# Shaping a nanobody against a bacterial Hpt domain

The target, a bacterial Hpt domain-containing protein: MTVNDLKTYGANTEEGLRRCMNNESFYLRLVKMIPGDANFPKLYDAVENGDLDIAFEAAHALKGSAGNLSLTPIFAPISEITEILRARTQTDYSALINQIREARDELAHICEE

The starting binder, a nanobody (VHH): DVQLVESGGGLVQAGGSLRLSCAASGFTIGSNIMYWGRQAPGKGREWVSGIAPRLDYTYYASSVKGRFTISRDNAKNTLYLQMNNLKPEDTALYYCATDIRTGSSPGGYTKYWGQGTQVTVSS

Folding the sequences together gives this model.
Amino acid sequence: MTVNDLKTYGANTEEGLRRCMNNESFYLRLVKMIPGDANFPKLYDAVENGDLDIAFEAAHALKGSAGNLSLTPIFAPISEITEILRARTQTDYSALINQIREARDELAHICEE
Amino acid sequence: DVQLVESGGGLVQAGGSLRLSCAASGFTIGSNIMYWGRQAPGKGREWVSGIAPRLDYTYYASSVKGRFTISRDNAKNTLYLQMNNLKPEDTALYYCATDIRTGSSPGGYTKYWGQGTQVTVSS
């Protein structure tokens, strides 16, 4: 996995590197850990079960992690679902969950190289 | 207001230890990548150490690895740098830093720095 692979994925790698002291190996190491974050399955399960308090906690944590690394494909939909979940709004989350899952799965595939 | 205030610097003999503190306000350090930098007189800034939020990952510059330890206390919203086995070349102004989203612009982040705390290591 390279910084250029992440740029093609849609990450703002210049910003992400800046927030990691311009240390490429530190940035890439942190990015590699994101797909395995337990908050992804926690979010998926909590939304399915209607546990909106748990879903908000998981989404908020993922927003922080994705935001710190400028992973826009995850950060954008996670930010949107976080705000809806902040209000504990009863709605159909499936479109946002699918977008988040796809973005996470693509990153996981990139990180396997 | 985002504010970072360093403390704990001073004069110490070579081989001694100091613990620096960085008290943060206006944001939560547990949600941000936090880092320490230093600047010796007449030299550029050097990043010393960093700590990721919600992860056990830390970074250390090769010049300080094994001697310095970064940590944080989320309840006190405070970042620390434990400096052991200090050397004269560690003499510098030490500051903590982070990048915080500010304003309404997408992708807009502002780098915040403390004013620093002086560490002077005598031979």

The site is mostly helical. In the starting model, the nanobody's CDR1 loop reaches target M21 and N68, CDR2 lies over a hydrophobic patch of target F26, L30 and M33, and CDR3 meets the target's charged E15 and R19. Residues are numbered sequentially along each chain, not by an antibody scheme.

Every structure and outcome here is a computed prediction, untested in the lab. Each trial applies one or more swaps to the binder and is compared with the best design so far.

## Trial 1: S31Q + Y59H

S31Q + Y59H comes out level with the starting design in the prediction and is not kept. Position 31 in CDR1 hydrogen-bonds to target N68 through its backbone, which glutamine does just as serine did. In CDR2, Y59 rests against target M21, N23 and F26. The smaller histidine keeps F26 and adds a hydrogen bond to target S25, while the binder's framework W47 picks up N23 and F26, perhaps compensating.

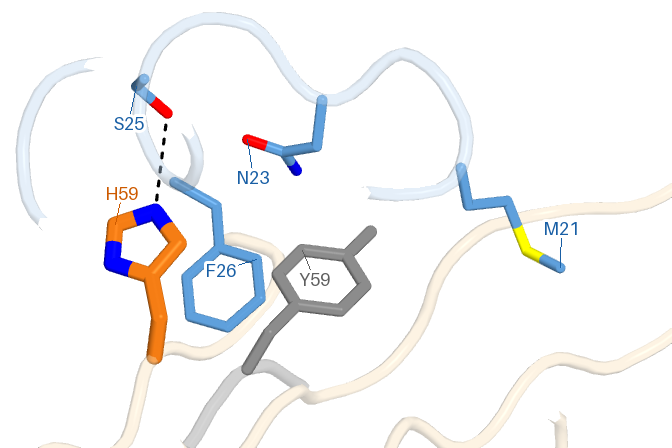
Y59H beside target M21, N23, S25 and F26, with the old side chain in gray, the new one in orange and target residues in blue. In every panel, a dashed line is a polar contact in that particular model; the text counts only contacts that most of the models share.

## Trial 2: Y57R + D99L + R101S

With Y57R + D99L + R101S, the modelled interface deteriorates. Beforehand, Y57 in CDR2 covers target R29, L30 and M33, while in CDR3, D99 lies against target R19 and R101 grazes target F75. The variant cannot be placed reliably on the target, so its contacts are unknown. Removing a negative charge beside R19 is a plausible cost, but the three swaps cannot be separated.

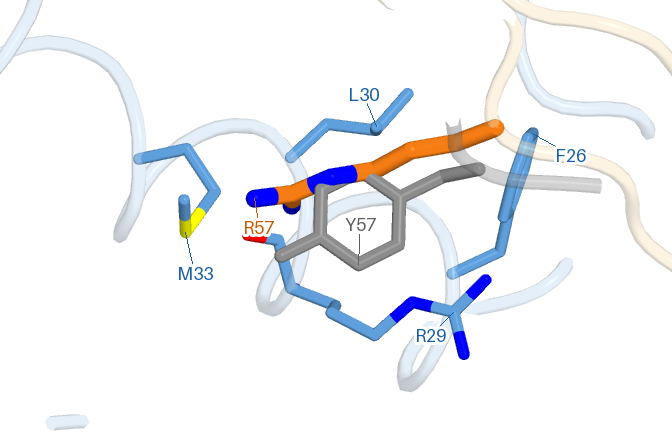
Y57R, laid onto the earlier design's pose, near target F26, R29, L30 and M33.

## Trial 3: S31D + D99L

S31D + D99L comes out behind in the prediction. The pose is again uncertain, leaving no way to tell whether the backbone bond from binder position 31 to target N68 survives. This trial shares D99L with the previous one, which suggests that a greasy leucine is a poorer neighbour for target R19 than aspartate.

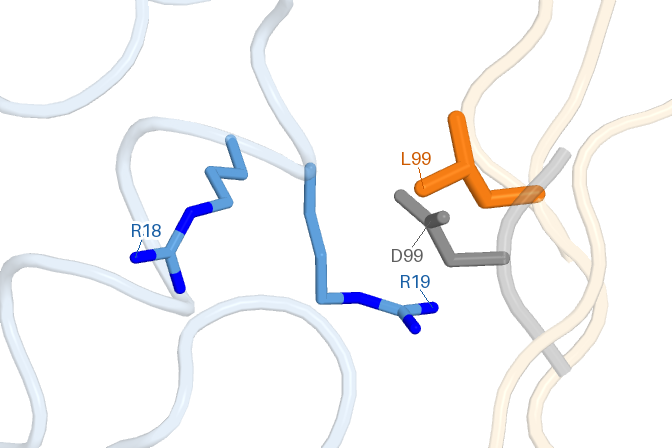
D99L next to target R18 and R19.

## Trial 4: Y57L + Y109W

The modelled interface improves with Y57L + Y109W, and this becomes the best design so far. Leucine at binder position 57 keeps target L30 but gives up R29 and M33. In CDR3, tryptophan loses the tyrosine's hydrogen bond to target R19, yet still lies against E15 and R19 and extends to target G67. Glycine leaves a helix surface open to a broad, flat ring, which may help, although either swap could account for the gain.

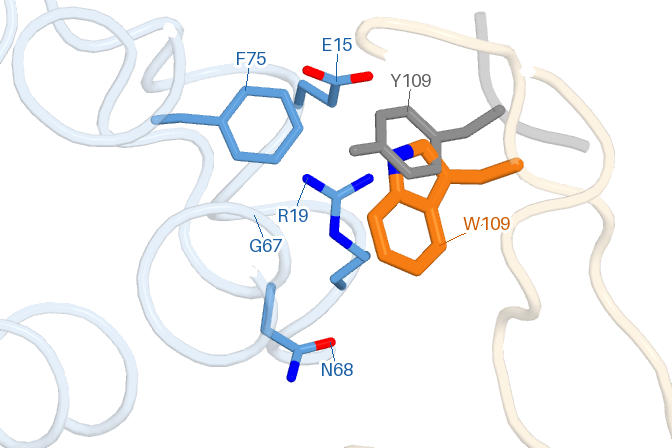
Y109W among target E15, R19, G67, N68 and F75.

## Trial 5: Y35L + Y59I

By the score, Y35L + Y59I is about equal to the best design so far, and it is set aside. Y35 in CDR1 touches target R19 and M21 and hydrogen-bonds to the R19 backbone; leucine, with no hydroxyl, retains only M21. Isoleucine at 59 holds only target F26, which binder I33 now touches too. Smaller hydrophobic side chains seem adequate at both positions.

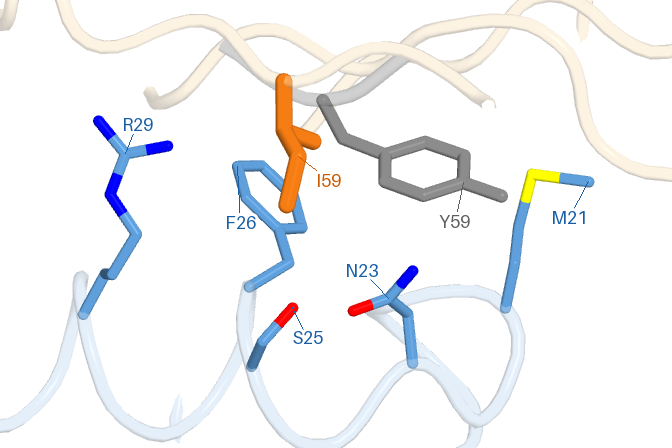
Y59I with target M21, N23, S25, F26 and R29.

## Trial 6: P53T + W109D

P53T + W109D leaves the prediction essentially unchanged and is not carried forward. Threonine in CDR2 loses the proline's faint contact with target N68. Aspartate at 109 trades the ring's packing for a salt bridge to target R19, but sits near the like charge of target E15. Binder R101 does the reverse, pairing with E15 while approaching R19. With opposite charges so close together on the target, attraction and repulsion may roughly cancel.

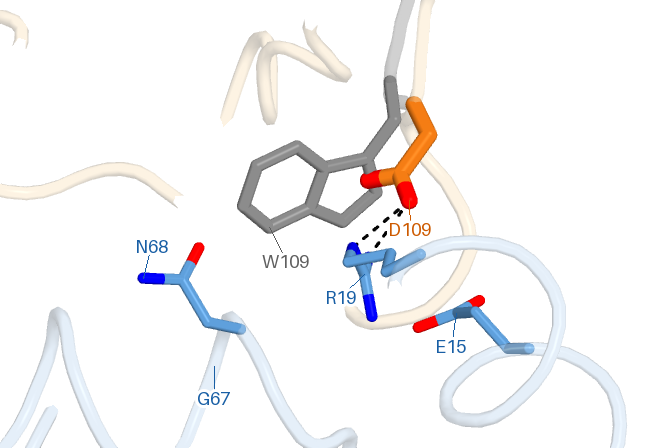
W109D facing target E15, R19, G67 and N68.

## Trial 7: L57I + S105T

The modelled interface holds steady with L57I + S105T, so neither swap is kept. Isoleucine meets target L30 as leucine does, in keeping with their similar size and hydrophobicity. In CDR3, threonine at 105 loses the serine's contact with target F75, apparently at little cost.

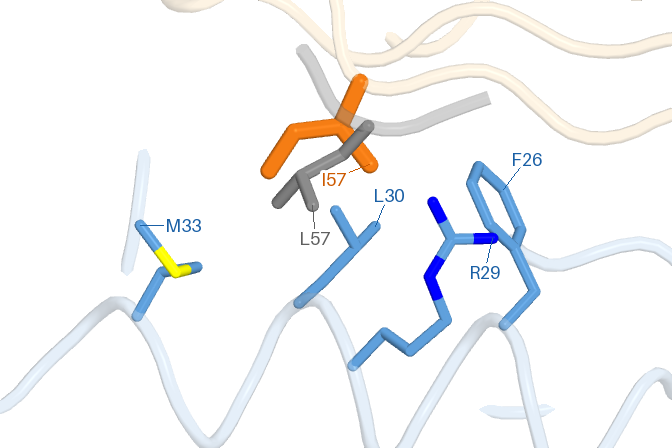
L57I near target F26, R29, L30 and M33.

## Trial 8: I33W + D99R

I33W + D99R falls far behind in the prediction. Binder I33 had been nestled against target N68 and binder D99 against target R19, but the variant has no trustworthy placement. Tryptophan may be too bulky for this CDR1 position, and arginine at 99 would bring a positive charge up to R19. Either could be responsible, though every variant lacking D99 so far has lost a clear pose.

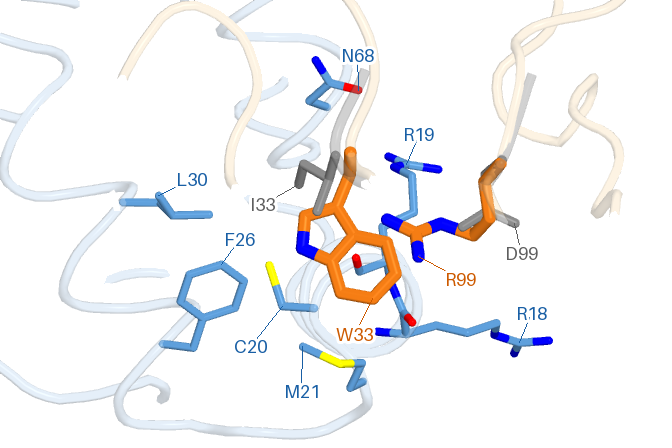
I33W + D99R, laid onto the earlier design's pose, with target R18, R19, M21, F26, L30 and N68.

## Trial 9: I51W + Y59S

I51W + Y59S is inferior by the score. Position 51 in CDR2 only brushes target F26, even as tryptophan. Serine at 59 keeps F26 and loses target M21 and N23, but so did histidine and isoleucine without an overall penalty. The cost may lie elsewhere: binder Y35 loses its hydrogen bond to the target R19 backbone, and binder R54 loses a salt bridge to target D37. Trial 5 tolerated the first loss, making the salt bridge the likelier suspect.

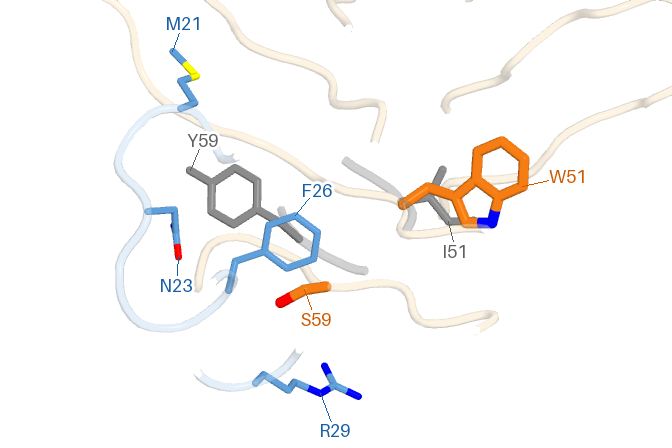
Y59S + I51W beside target M21, N23, F26 and R29.

## Trial 10: S31G + L57R + R101M

The modelled interface deteriorates under S31G + L57R + R101M. Glycine preserves the backbone bond to target N68, arginine at 57 contacts target M33 instead of L30, and methionine at 101 loses the old arginine's contact with target F75.

Nearby, binder I33 gains target F26 and L30 plus a backbone hydrogen bond to N68, while binder Y35 lets go of target R19 and binder A52 of L30. With so much shifting, no single swap can be blamed.

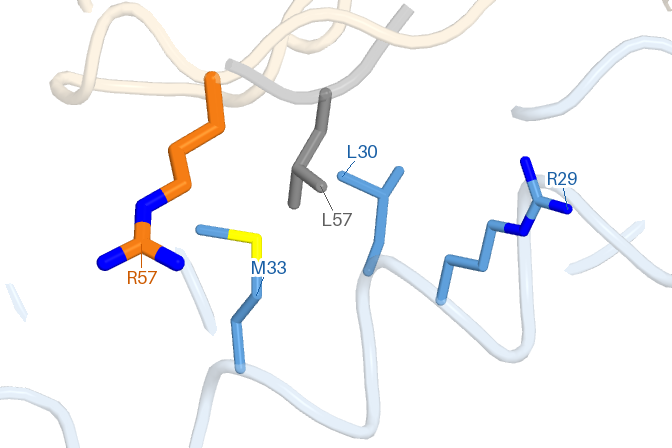
L57R alongside target R29, L30 and M33.

## Trial 11: Y35H + A52I

Y35H + A52I is far inferior by the score. Before the swaps, binder Y35 engages target R19 and M21, and the small A52 in CDR2 sits against target L30. Afterwards, the pose is too uncertain to read. Since leucine was tolerated at 35, crowding by isoleucine at 52 is a reasonable guess, but a polar histidine may also suit M21 poorly.

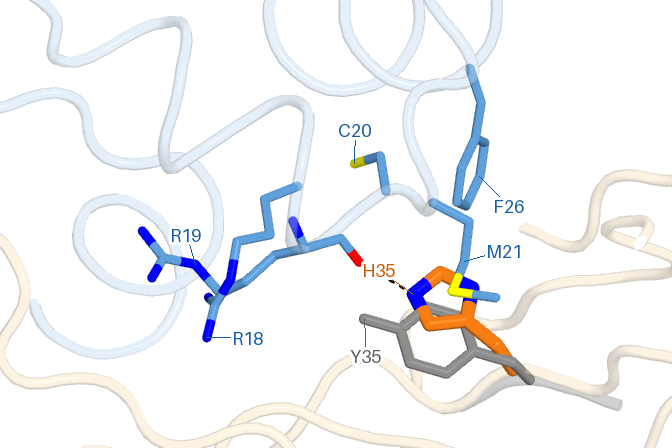
Y35H with target R18, R19, C20, M21 and F26.

## Trial 12: S31L + T58F

S31L + T58F roughly ties with the best design so far in the prediction and is not adopted. Both binder positions use their backbones to hydrogen-bond, 31 to target N68 and 58, in CDR2, to target R29. Both bonds persist, which probably explains why much larger side chains make so little difference.

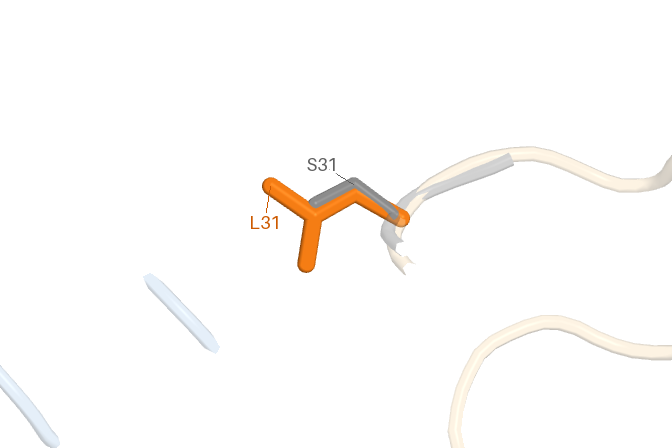
S31L, with no target residue close enough to be drawn.

## Trial 13: L57W

L57W comes out behind in the prediction. Tryptophan keeps the leucine's contact with target L30 and adds M33, and binder G107 gains a backbone hydrogen bond to target E15. These contacts do not explain the decline. Still, as a lone swap, it shows that the prediction prefers leucine to tryptophan here, even though the larger ring touches more of the target.

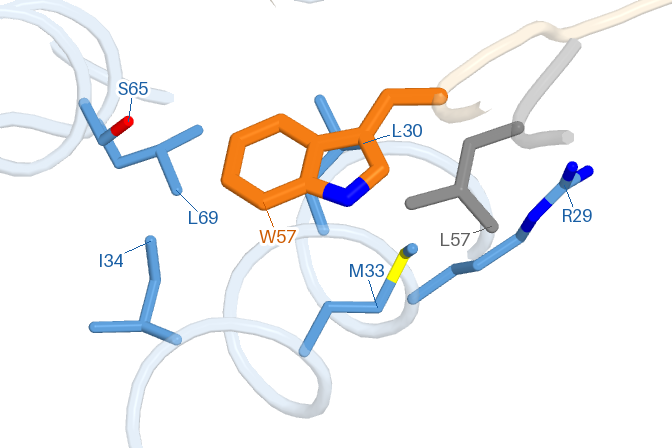
L57W among target R29, L30, M33, I34, S65 and L69.

## Trial 14: N32Y + L57R + G107S

N32Y + L57R + G107S is superior by the score, and all three swaps join the best design so far. Their own contacts are faint: tyrosine at 32 in CDR1 skims target N68 as asparagine did, arginine at 57 leaves target L30 and just reaches M33, and serine at 107 in CDR3 begins to graze target E15.

Binder I33 gains target F26, L30 and a backbone bond to N68, as binder Y35 releases target R19 and binder A52 releases L30. The same rearrangement accompanied L57R in trial 10, which fell behind, so it cannot explain the gain alone. The difference presumably lies in the companion swaps.

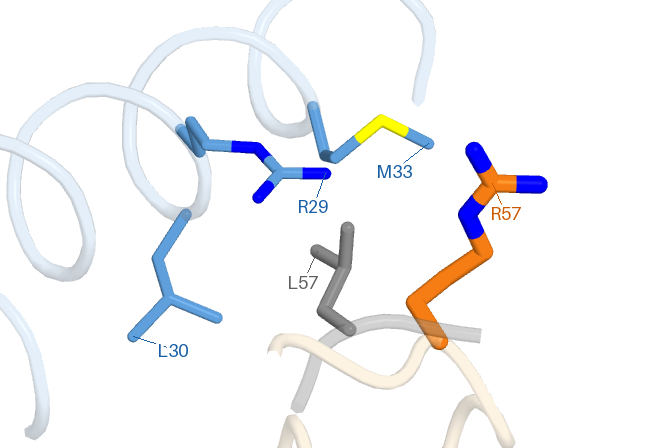
L57R near target R29, L30 and M33.

## Trial 15: S31G + I100V

S31G + I100V comes out ahead in the prediction, and both swaps are kept. Glycine makes the same backbone bond to target N68 as serine, and position 100 in CDR3 has no consistent target contact before or after. The contacts offer no explanation, though smaller residues might let the loops settle more comfortably.

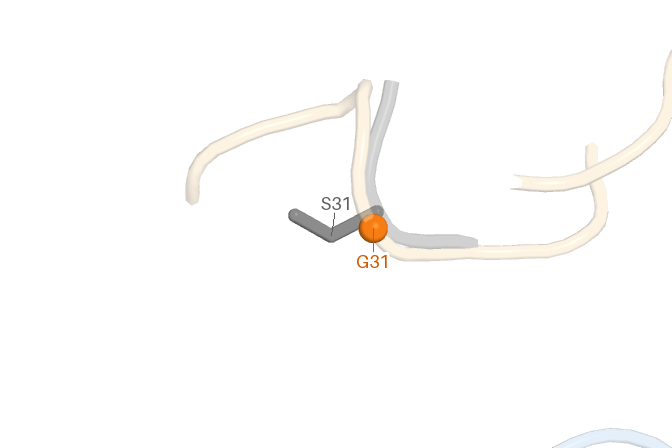
S31G, with no target residue near enough to show.

## Trial 16: L55I

With L55I, the modelled interface improves, and the swap is kept. Leucine at this CDR2 position has no lasting contact with the target, whereas isoleucine leans on target M33. The two are the same size, so the benefit probably comes from shape: branching closer to the backbone may place hydrophobic surface where the methionine can meet it.

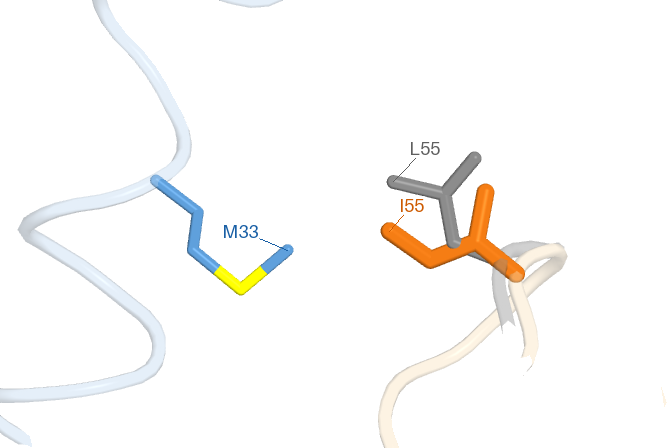
L55I beside target M33.

## The resulting design

The best design overall is the one from trial 16: DVQLVESGGGLVQAGGSLRLSCAASGFTIGGYIMYWGRQAPGKGREWVSGIAPRIDRTYYASSVKGRFTISRDNAKNTLYLQMNNLKPEDTALYYCATDVRTGSSPSGWTKYWGQGTQVTVSS

Relative to the start, it carries S31G + N32Y + L55I + Y57R + I100V + G107S + Y109W, with position 57 having passed through leucine. It comes out far ahead of the starting design in the prediction, and its interface is modelled with confidence.

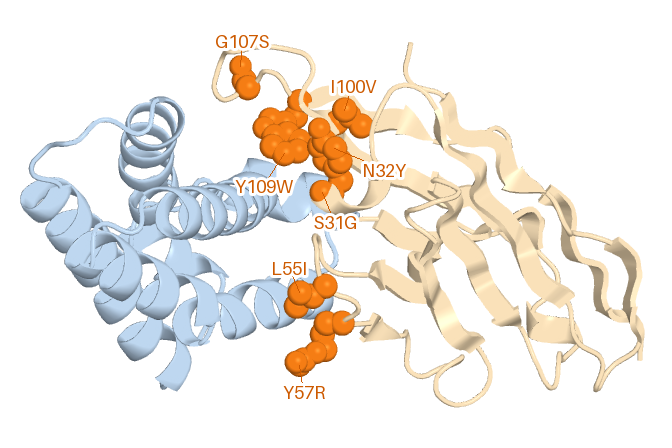
The whole final complex, with the target in pale blue, the binder in pale orange and side chains that differ from the start as orange spheres.

## What this target wants from a binder

The predictions favor hydrophobic and aromatic cover for the target's M21, F26, L30 and M33. Binder Y35 and W47 attend to M21, I33 and Y59 share F26 and L30, and I55 and R57 meet M33. Isoleucine at 55 is the one gain traced to a single swap. Position 57 accepts leucine, isoleucine or, in suitable company, arginine.

Around that patch, they favor complementary charges and backbone hydrogen bonds. Binder R54 forms a salt bridge with target D37 and hydrogen-bonds to target S65 and the A61 backbone. Binder D99 and the broad ring of W109 lie against target R19, and binder K111 bonds to the backbone of target R18. Target N68 is held by the binder's backbone at 31 and 33, and position 31 tolerates varied side chains.

The predictions argue against tryptophan at binder position 57. On less direct evidence from combined swaps, they also discourage replacing D99 with leucine or arginine, adding bulk at 33 or 52, and pairing tryptophan at 51 with serine at 59.